Case study of a minibinder for a Calidithermus DUF6883 protein

The target was a DUF6883 domain-containing protein from Calidithermus.

Target sequence: MYNLTVDVAHTYYVGQGQWLVHNCNITIDPRKFTDYVLNSEKSKGKHVIYEGLGYSKDDAEKLMRIYEEQALAKYKAGDYTLGVQDKYGQRISIEITIPSKGEATGKSSNLISGWMIEPDGALQLITPMGGWPK

Starting binder: DDGALNRDSFYDFLFFANYNANNGAYDEEDYEEESEEYERAYRKTRAKLKRLSASDLRRLWRLYVKFVRSGDRDDFEELRDYLEEVMEELESQ

Predicted complex (target, then binder):
């Protein structure tokens, strides 16, 4: 496992790890979860959505796996919405279905996540949550 | 600990709901939490929220608690719609 694109401290080992480079054309900075959407002091309210589904700060890795698995599958399937293209790449929106954790069985929330298709074809997470689909 | 049932989370979530109502579902931040536009919107909205009447805030709080407890999309939408109404009234004054 190699770190290609992450703030390495506690993140994906993606670098060139051959098995992960071929399977991990997705980059997620874990600080998008630990330091943003799950951090009540910085999330500007987004943490409320995740906590309502039973997720806490300790669940960052679980959430990242959910996002990675669904985003990869939907990206391969063309199941996403095109956003703007700029000098950094092509932005897309991917709807992520987050199941409730713990006792709230049967609940889920569909969140719109924001991604960038980089010039090399890699998919980079921009925001775990931009909002709810209409 | 009450998780999201506290004043800061409440006001921050009102910002989120108001921003979502006015700008759509997606924001464009990459490390965006530091974007000048988003930070400016946050400060501007938080300042406006301080000007809401006590009666409006009590009703918003009840709707907020309802959503936090249910996690239901319909409860979020009820909160968001009421917030949009009172924020529009505030700006028209």
């Amino acid at each position: 496992m190699y770190n290609l694109t992450v703030d390495v401290a506690h993140t994906y080992y993606v670098g060139q790890g051959q098995w992960l480079v071929h399977n991990c054309n997705i980059t997620i900075d874990p600080r998008k979860f630990t330091d943003y959407v799950l951090n009540s002091e910085k999330s500007k309210g987004k943490h409320v959505i995740y906590e309502g589904l039973g997720y806490s700060k300790d669940d960052a890795e679980k959430l990242m796996r959910i996002y990675e698995e669904q985003a990869l599958a939907k990206y391969k399937a063309g199941d996403y919405t095109l956003g703007v293209q700029d000098k950094y790449g092509q932005r897309i929106s991917i709807e992520i279905t987050i199941p409730s954790k713990g006792e709230a069985t049967g609940k889920s929330s569909n969140l719109i996540s924001g991604w960038m298709i980089e010039p090399d074809g890699a998919l980079q997470l921009i925001t775990p949550m931009g909002g709810w689909p209409k | 600990d009450d998780g999201a049932l506290n004043r800061d989370s409440f006001y921050d979530f009102l910002f989120f709901a108001n921003y979502n109502a006015n700008n759509g579902a997606y924001d464009e931040e990459d490390y965006e939490e530091e974007s000048e536009e988003y930070e400016r919107a946050y400060r501007k909205t938080r300042a406006k929220l301080k000007r809401l009447s006590a009666s409006d805030l009590r009703r918003l709080w009840r709707l907020y608690v309802k959503f936090v407890r249910s996690g239901d999309r319909d409860d979020f939408e009820e909160l968001r719609d009421y917030l949009e109404e009172v924020m529009e009234e505030l700006e028209s004054q």

All structures and mutational effects were computed predictions, not measurements.

Round 1 introduced D30→L/Y31→F/G71→I into the binder's loops and was predicted to strengthen binding. F31 settled against target R91 and I126, where tyrosine had made no lasting contact, while L30 stayed free. I71 reached target G52 and L53, whereas glycine had only grazed K107. New nonpolar contact probably helped, although no mutation was tested alone. This design became the incumbent, the basis for further mutation.

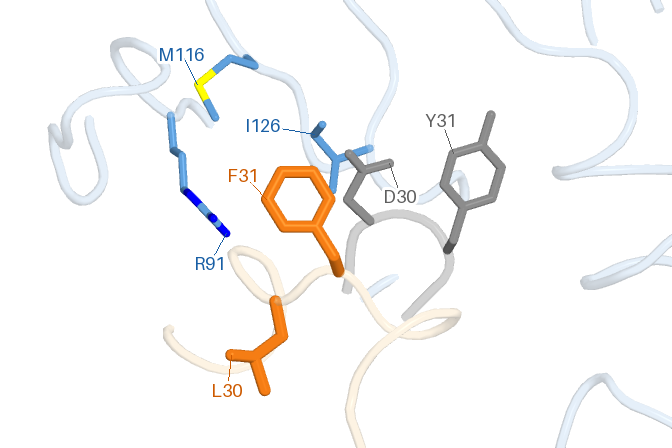
Y31→F and D30→L near target R91, M116 and I126, with old side chains gray, new ones orange and target residues blue. Dashes in these pictures mark polar contacts in a single prediction; the text goes by what most predictions agree on, which may be fewer bonds.

In round 2, F13→Y/F76→I left predicted binding essentially unchanged, and the incumbent stayed. In helix 1, Y13 kept target V48 but exchanged I49 for W132. In helix 4, I76 met that tryptophan as phenylalanine had, suggesting that a ring was optional at 76.

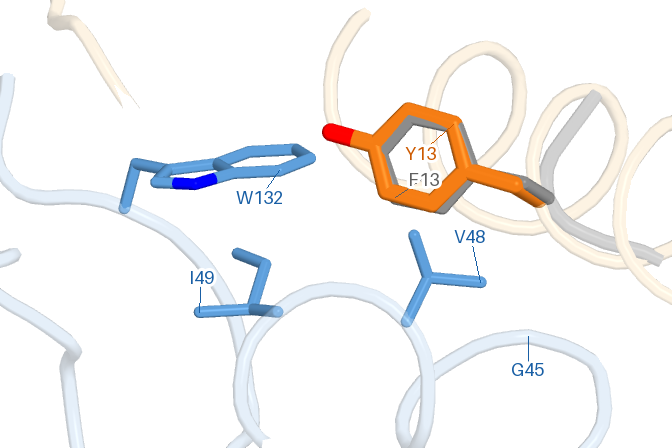
F13→Y beside target V48, I49 and W132.

The round 3 variant, E32→L/Y42→Q/R73→S, was expected to be a much weaker binder and was dropped. Loop position 32 engaged nothing consistently in either form. Q42, in helix 2, largely let go of target K44, as did binder F15 and E39. S73, in helix 4, lost arginine's contact with target W132 and its hydrogen bond to the P133 backbone. These losses may have compounded.

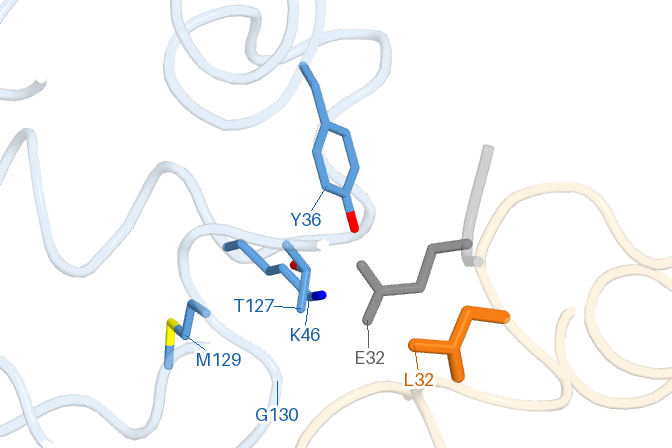
E32→L near target Y36, K46 and T127.

Round 4 tried N20→L/F31→W/I71→H, with a neutral predicted effect. L20, in helix 1, remained marginal. The larger W31 added target G114 and T127, while H71 retained G52 and L53, reached I49 and hydrogen-bonded to S109. The extra contacts brought no evident benefit, and the incumbent stood.

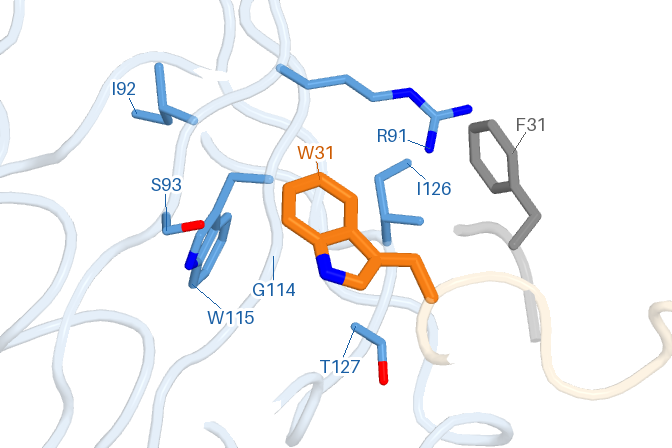
F31→W among target R91, G114, I126 and T127.

E28→Q/V68→T, in round 5, was predicted to bind about as tightly as the incumbent and was not kept. Both sites were peripheral: the previously free loop position 28 now brushed target V84, and T68 in helix 3 skimmed V48 and G52 as valine had.

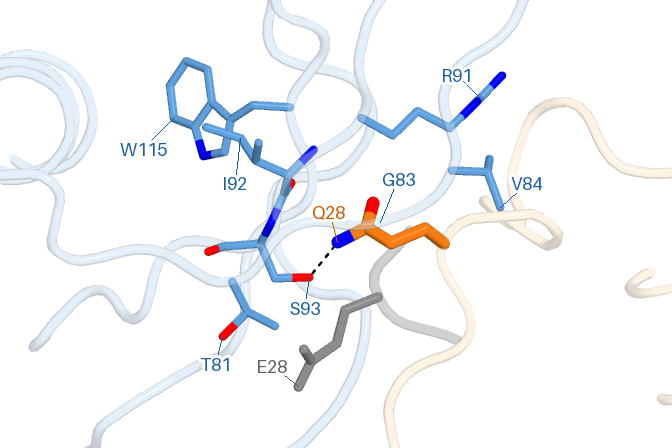
E28→Q near target V84 and R91.

For D12→A/Y38→H in round 6, the predicted effect was again negligible, leaving the incumbent in place. A12 in helix 1 and H38 in helix 2 both rested against target K44, like their predecessors. The aspartate's charge was apparently dispensable despite the neighboring lysine.

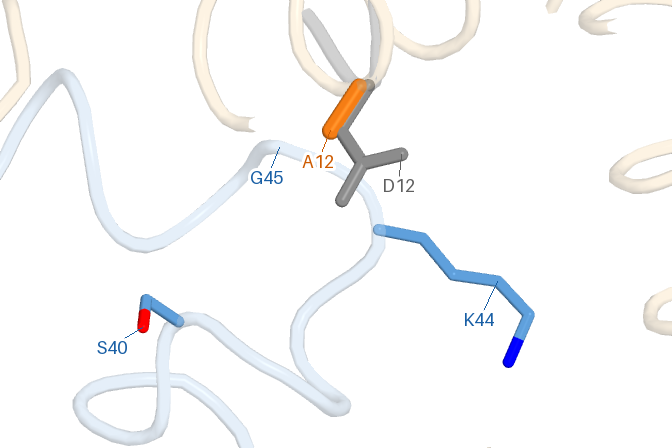
D12→A beside target S40, K44 and G45.

Round 7 combined S9→N/F16→E/Y38→D, was predicted to weaken binding greatly, and was discarded. Previously, binder S9 had hydrogen-bonded to target H47, F16 had covered K46 and M129, and Y38 had leaned on K44. The variant could not be placed reliably, so its contacts were unknown. Carboxylates may have been poor substitutes for rings lying against the hydrocarbon portions of these side chains.

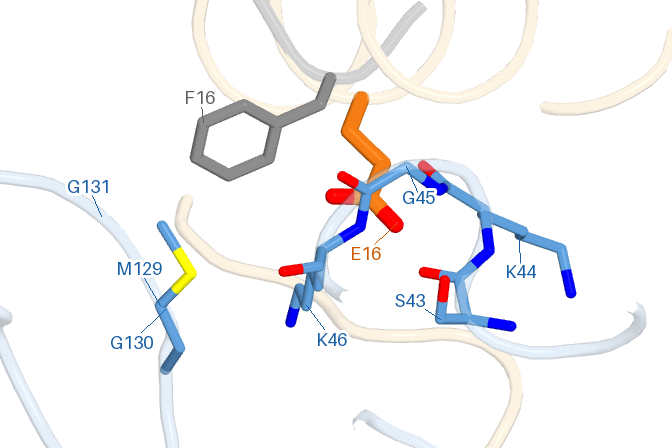
F16→E, overlaid on the earlier pose, near target K46 and M129.

With F15→M/Y42→H/F67→Y, round 8 produced no appreciable change in predicted binding and was not retained. Binder positions 15 and 42 both released target K44, and Y67 in helix 3 drew back from I49 and W132. The pose shifted, bringing binder F13 and N20 against W132 and F16 against G130, which perhaps compensated.

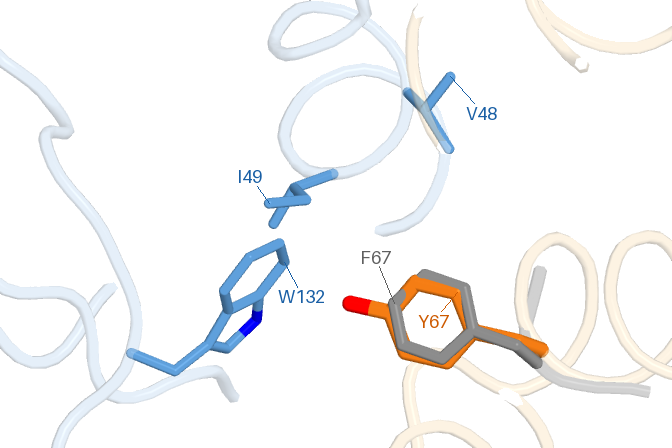
F67→Y near target V48, I49 and W132.

Round 9, F13→Y/E33→L/R69→L, was expected to match the incumbent in binding strength and did not replace it. Y13 again held target V48 but lost I49. L33, in a loop, gave up a salt bridge to target K32. L69, in helix 3, preserved the hydrogen bond to target K107, which came from the binder's backbone and needed no arginine.

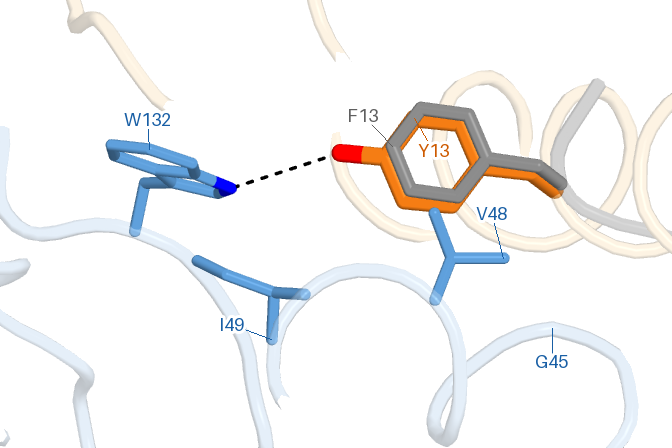
F13→Y alongside target G45, V48 and I49.

The predicted effect of A4→R/E28→Q/F31→M in round 10 was neutral, so the incumbent remained. Loop residue R4 still touched target V48 but met E51 without alanine's backbone hydrogen bond, and Q28 grazed R91. M31 abandoned target R91 and I126, while binder Y64 and R69 also lost their contacts. Why this cost so little was unclear.

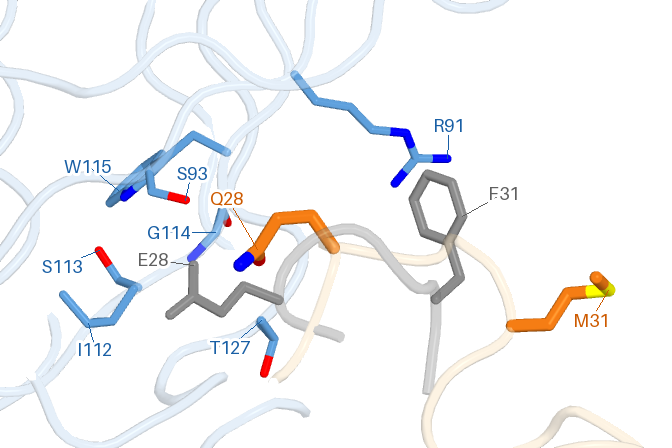
E28→Q and F31→M near target R91, S93 and G114.

In round 11, S9→L/F13→L/F31→L was predicted to bind far more weakly and was rejected. L9 lay against target H47 and V48 but could not supply serine's hydrogen bond. L13 left target V48 and I49, and L31 moved from R91 and I126 to Y88 as the pose shifted. Leucine was plausibly the wrong shape to replace the flat ring at 13, although the other mutations could have contributed.

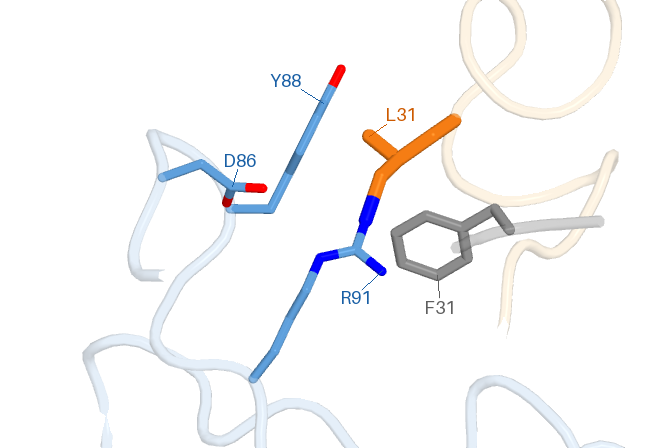
F31→L near target D86, Y88 and R91.

Round 12 tested F16→W/Y42→V/R73→L, whose predicted effect was strongly negative, and the incumbent was kept. W16 added target G130 and W132 to phenylalanine's contacts. However, V42 lost target K44, and L73 forfeited the hydrogen bond to P133 and most contact with W132. As in round 3, positions 42 and 73 had changed together, so tryptophan could not be blamed alone.

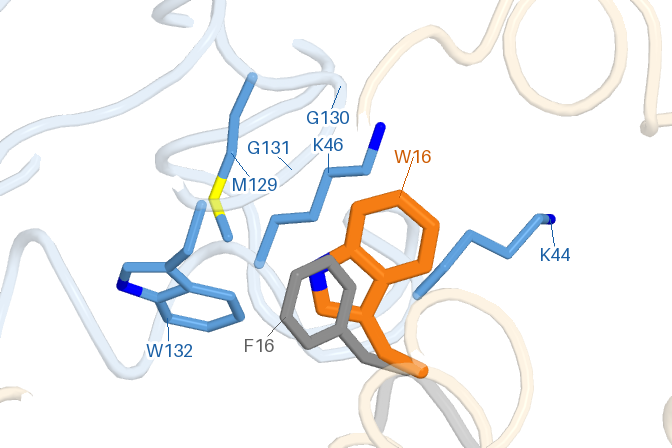
F16→W among target K46, M129, G130 and W132.

D27→E/E39→L, in round 13, made little difference to predicted binding and was set aside. Loop position 27 stayed clear of the target. L39, in helix 2, removed the salt bridge to target K44, suggesting that this charge pair contributed little.

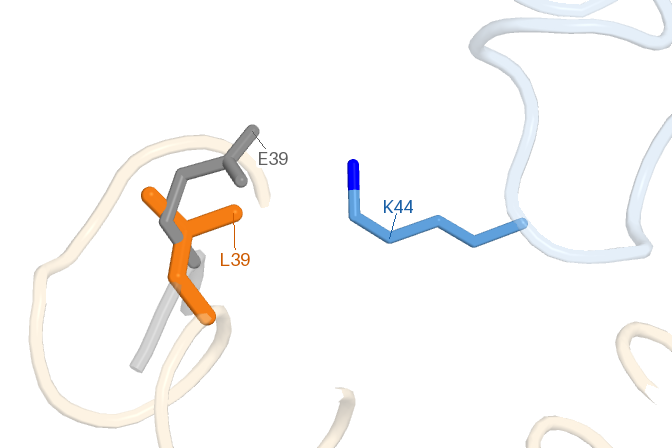
E39→L beside target K44.

Round 14 made S70→V/I71→T, yielding what was expected to be a far weaker binder, and was not pursued. V70 sat more firmly against target K107 than serine had. T71 retained target G52 and L53 and hydrogen-bonded to the G52 backbone. Elsewhere, binder R69 lost its bond to K107, F67 left W132 and F15 left K44. The local contacts did not explain the decline, though adjacent beta-branched residues may have strained the end of helix 3.

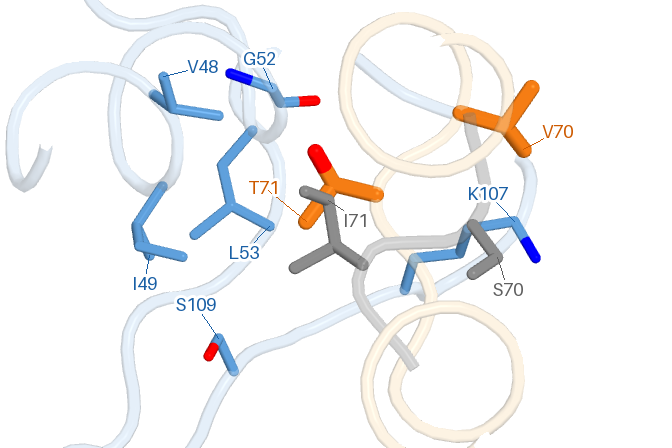
S70→V and I71→T near target G52, L53 and K107.

F16→H/F31→T, in round 15, was predicted to weaken binding sharply and was discarded. H16 kept target K46 but lost M129, while T31 left I126 and only brushed R91. The pose moved, and binder F15, E39 and Y42 all disengaged from target K44. Smaller, more polar residues probably suited these greasy contacts poorly.

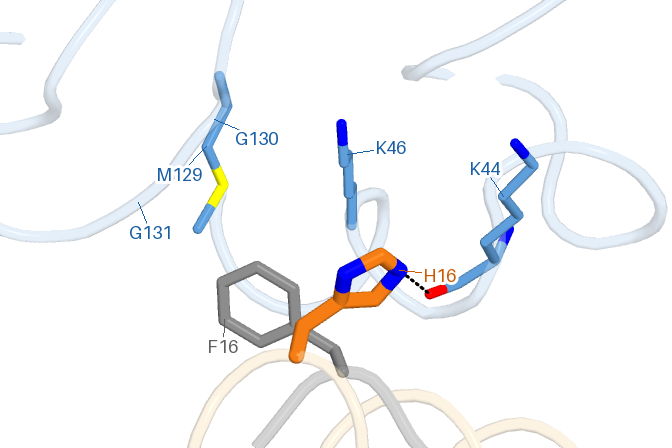
F16→H near target K44, K46 and M129.

Round 16 paired F16→L/R73→Q and was predicted to bind more tightly, making it the new incumbent. L16 preserved target K46 and M129 and also reached W132. Binder F13 and N20 joined it against W132 as F67 withdrew. Q73 surrendered the hydrogen bond to P133 and scarcely met W132, so arginine's contacts were evidently not essential. A compact hydrophobe may have seated helix 1 better, but the two mutations were never separated.

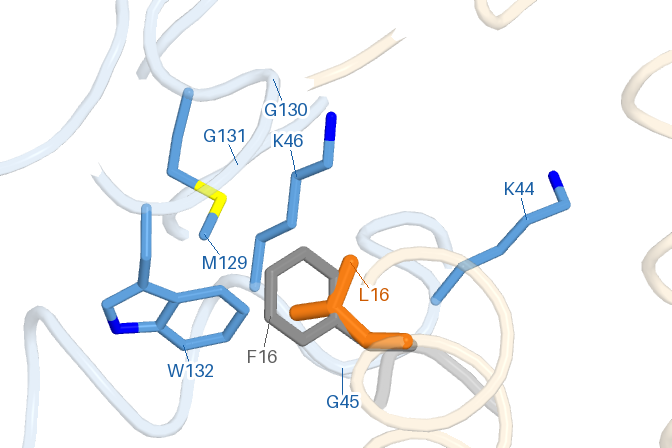
F16→L among target K46, M129 and W132.

In round 17, A4→L/N20→M/E33→D left predicted affinity about level, and the incumbent stood. L4 added target E51 to V48, and M20 extended from W132 to M129 and G131, while binder Y64 lost V48. D33 kept glutamate's hydrogen bonds to target Y36 and T127 and its salt bridge to K46, so the shorter acid seemed sufficient.

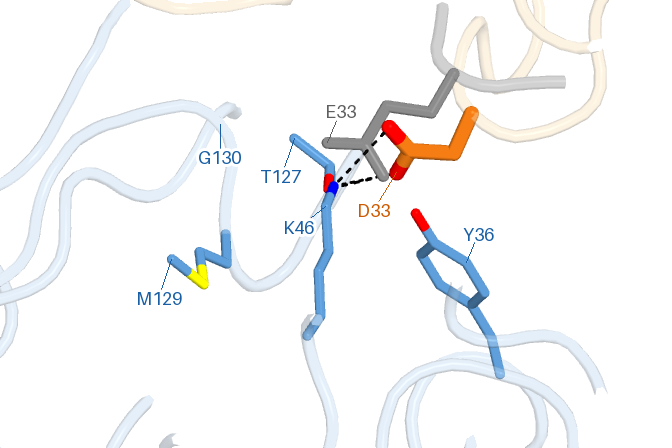
E33→D beside target Y36, K46 and T127.

The round 18 variant, F13→L/Y38→W, was expected to be a weaker binder and was rejected. W38 touched target K44 as tyrosine had, but L13 held only V48, losing I49 and W132. Together with round 11 and the tolerated tyrosines, this pointed toward a need for an aromatic ring at 13.

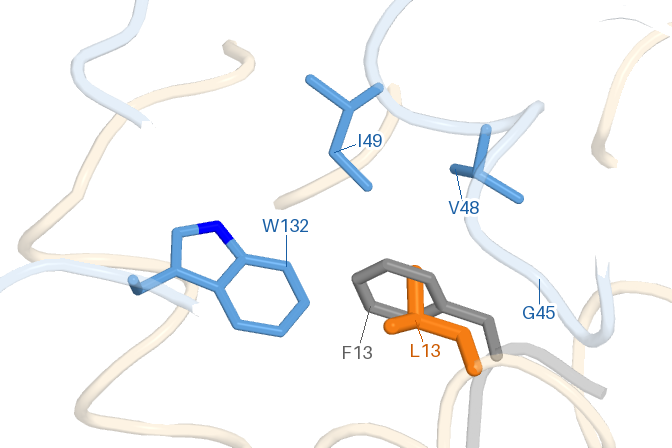
F13→L near target V48, I49 and W132.

The best design overall came from round 16. It carried F16→L/D30→L/Y31→F/G71→I/R73→Q and was predicted to bind more tightly than the starting binder.

Final binder: DDGALNRDSFYDFLFLANYNANNGAYDEELFEEESEEYERAYRKTRAKLKRLSASDLRRLWRLYVKFVRSIDQDDFEELRDYLEEVMEELESQ

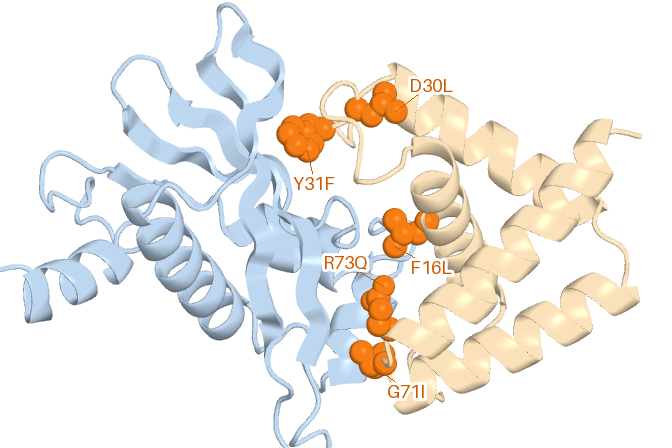
The final complex, with the target pale blue, the binder pale orange and the mutated side chains shown as orange spheres.

For this target, the predictions favored hydrophobic coverage of V48, I49, M129 and W132, led by an aromatic residue at binder position 13 and leucine at 16, with support from F67 and a nonpolar residue at 76. Binder I71 covered target G52 and L53, although histidine also served. F31 lay against target R91, with tryptophan and methionine tolerated in its place. Binder S9 hydrogen-bonded to target H47, and an acid at 33 suited target Y36, K46 and T127, though leucine had been tolerated there earlier. Binder residues 12, 15, 38, 39 and 42 surrounded target K44, where neither acid appeared necessary.

The predictions disfavored designs with leucine at 13, polar residues or tryptophan at 16, leucine or threonine at 31, replacements for S9, aspartate at 38, nonaromatic residues at 42 combined with serine or leucine at 73, and valine at 70 combined with threonine at 71. These cautions all came from combined mutations, which left individual effects uncertain.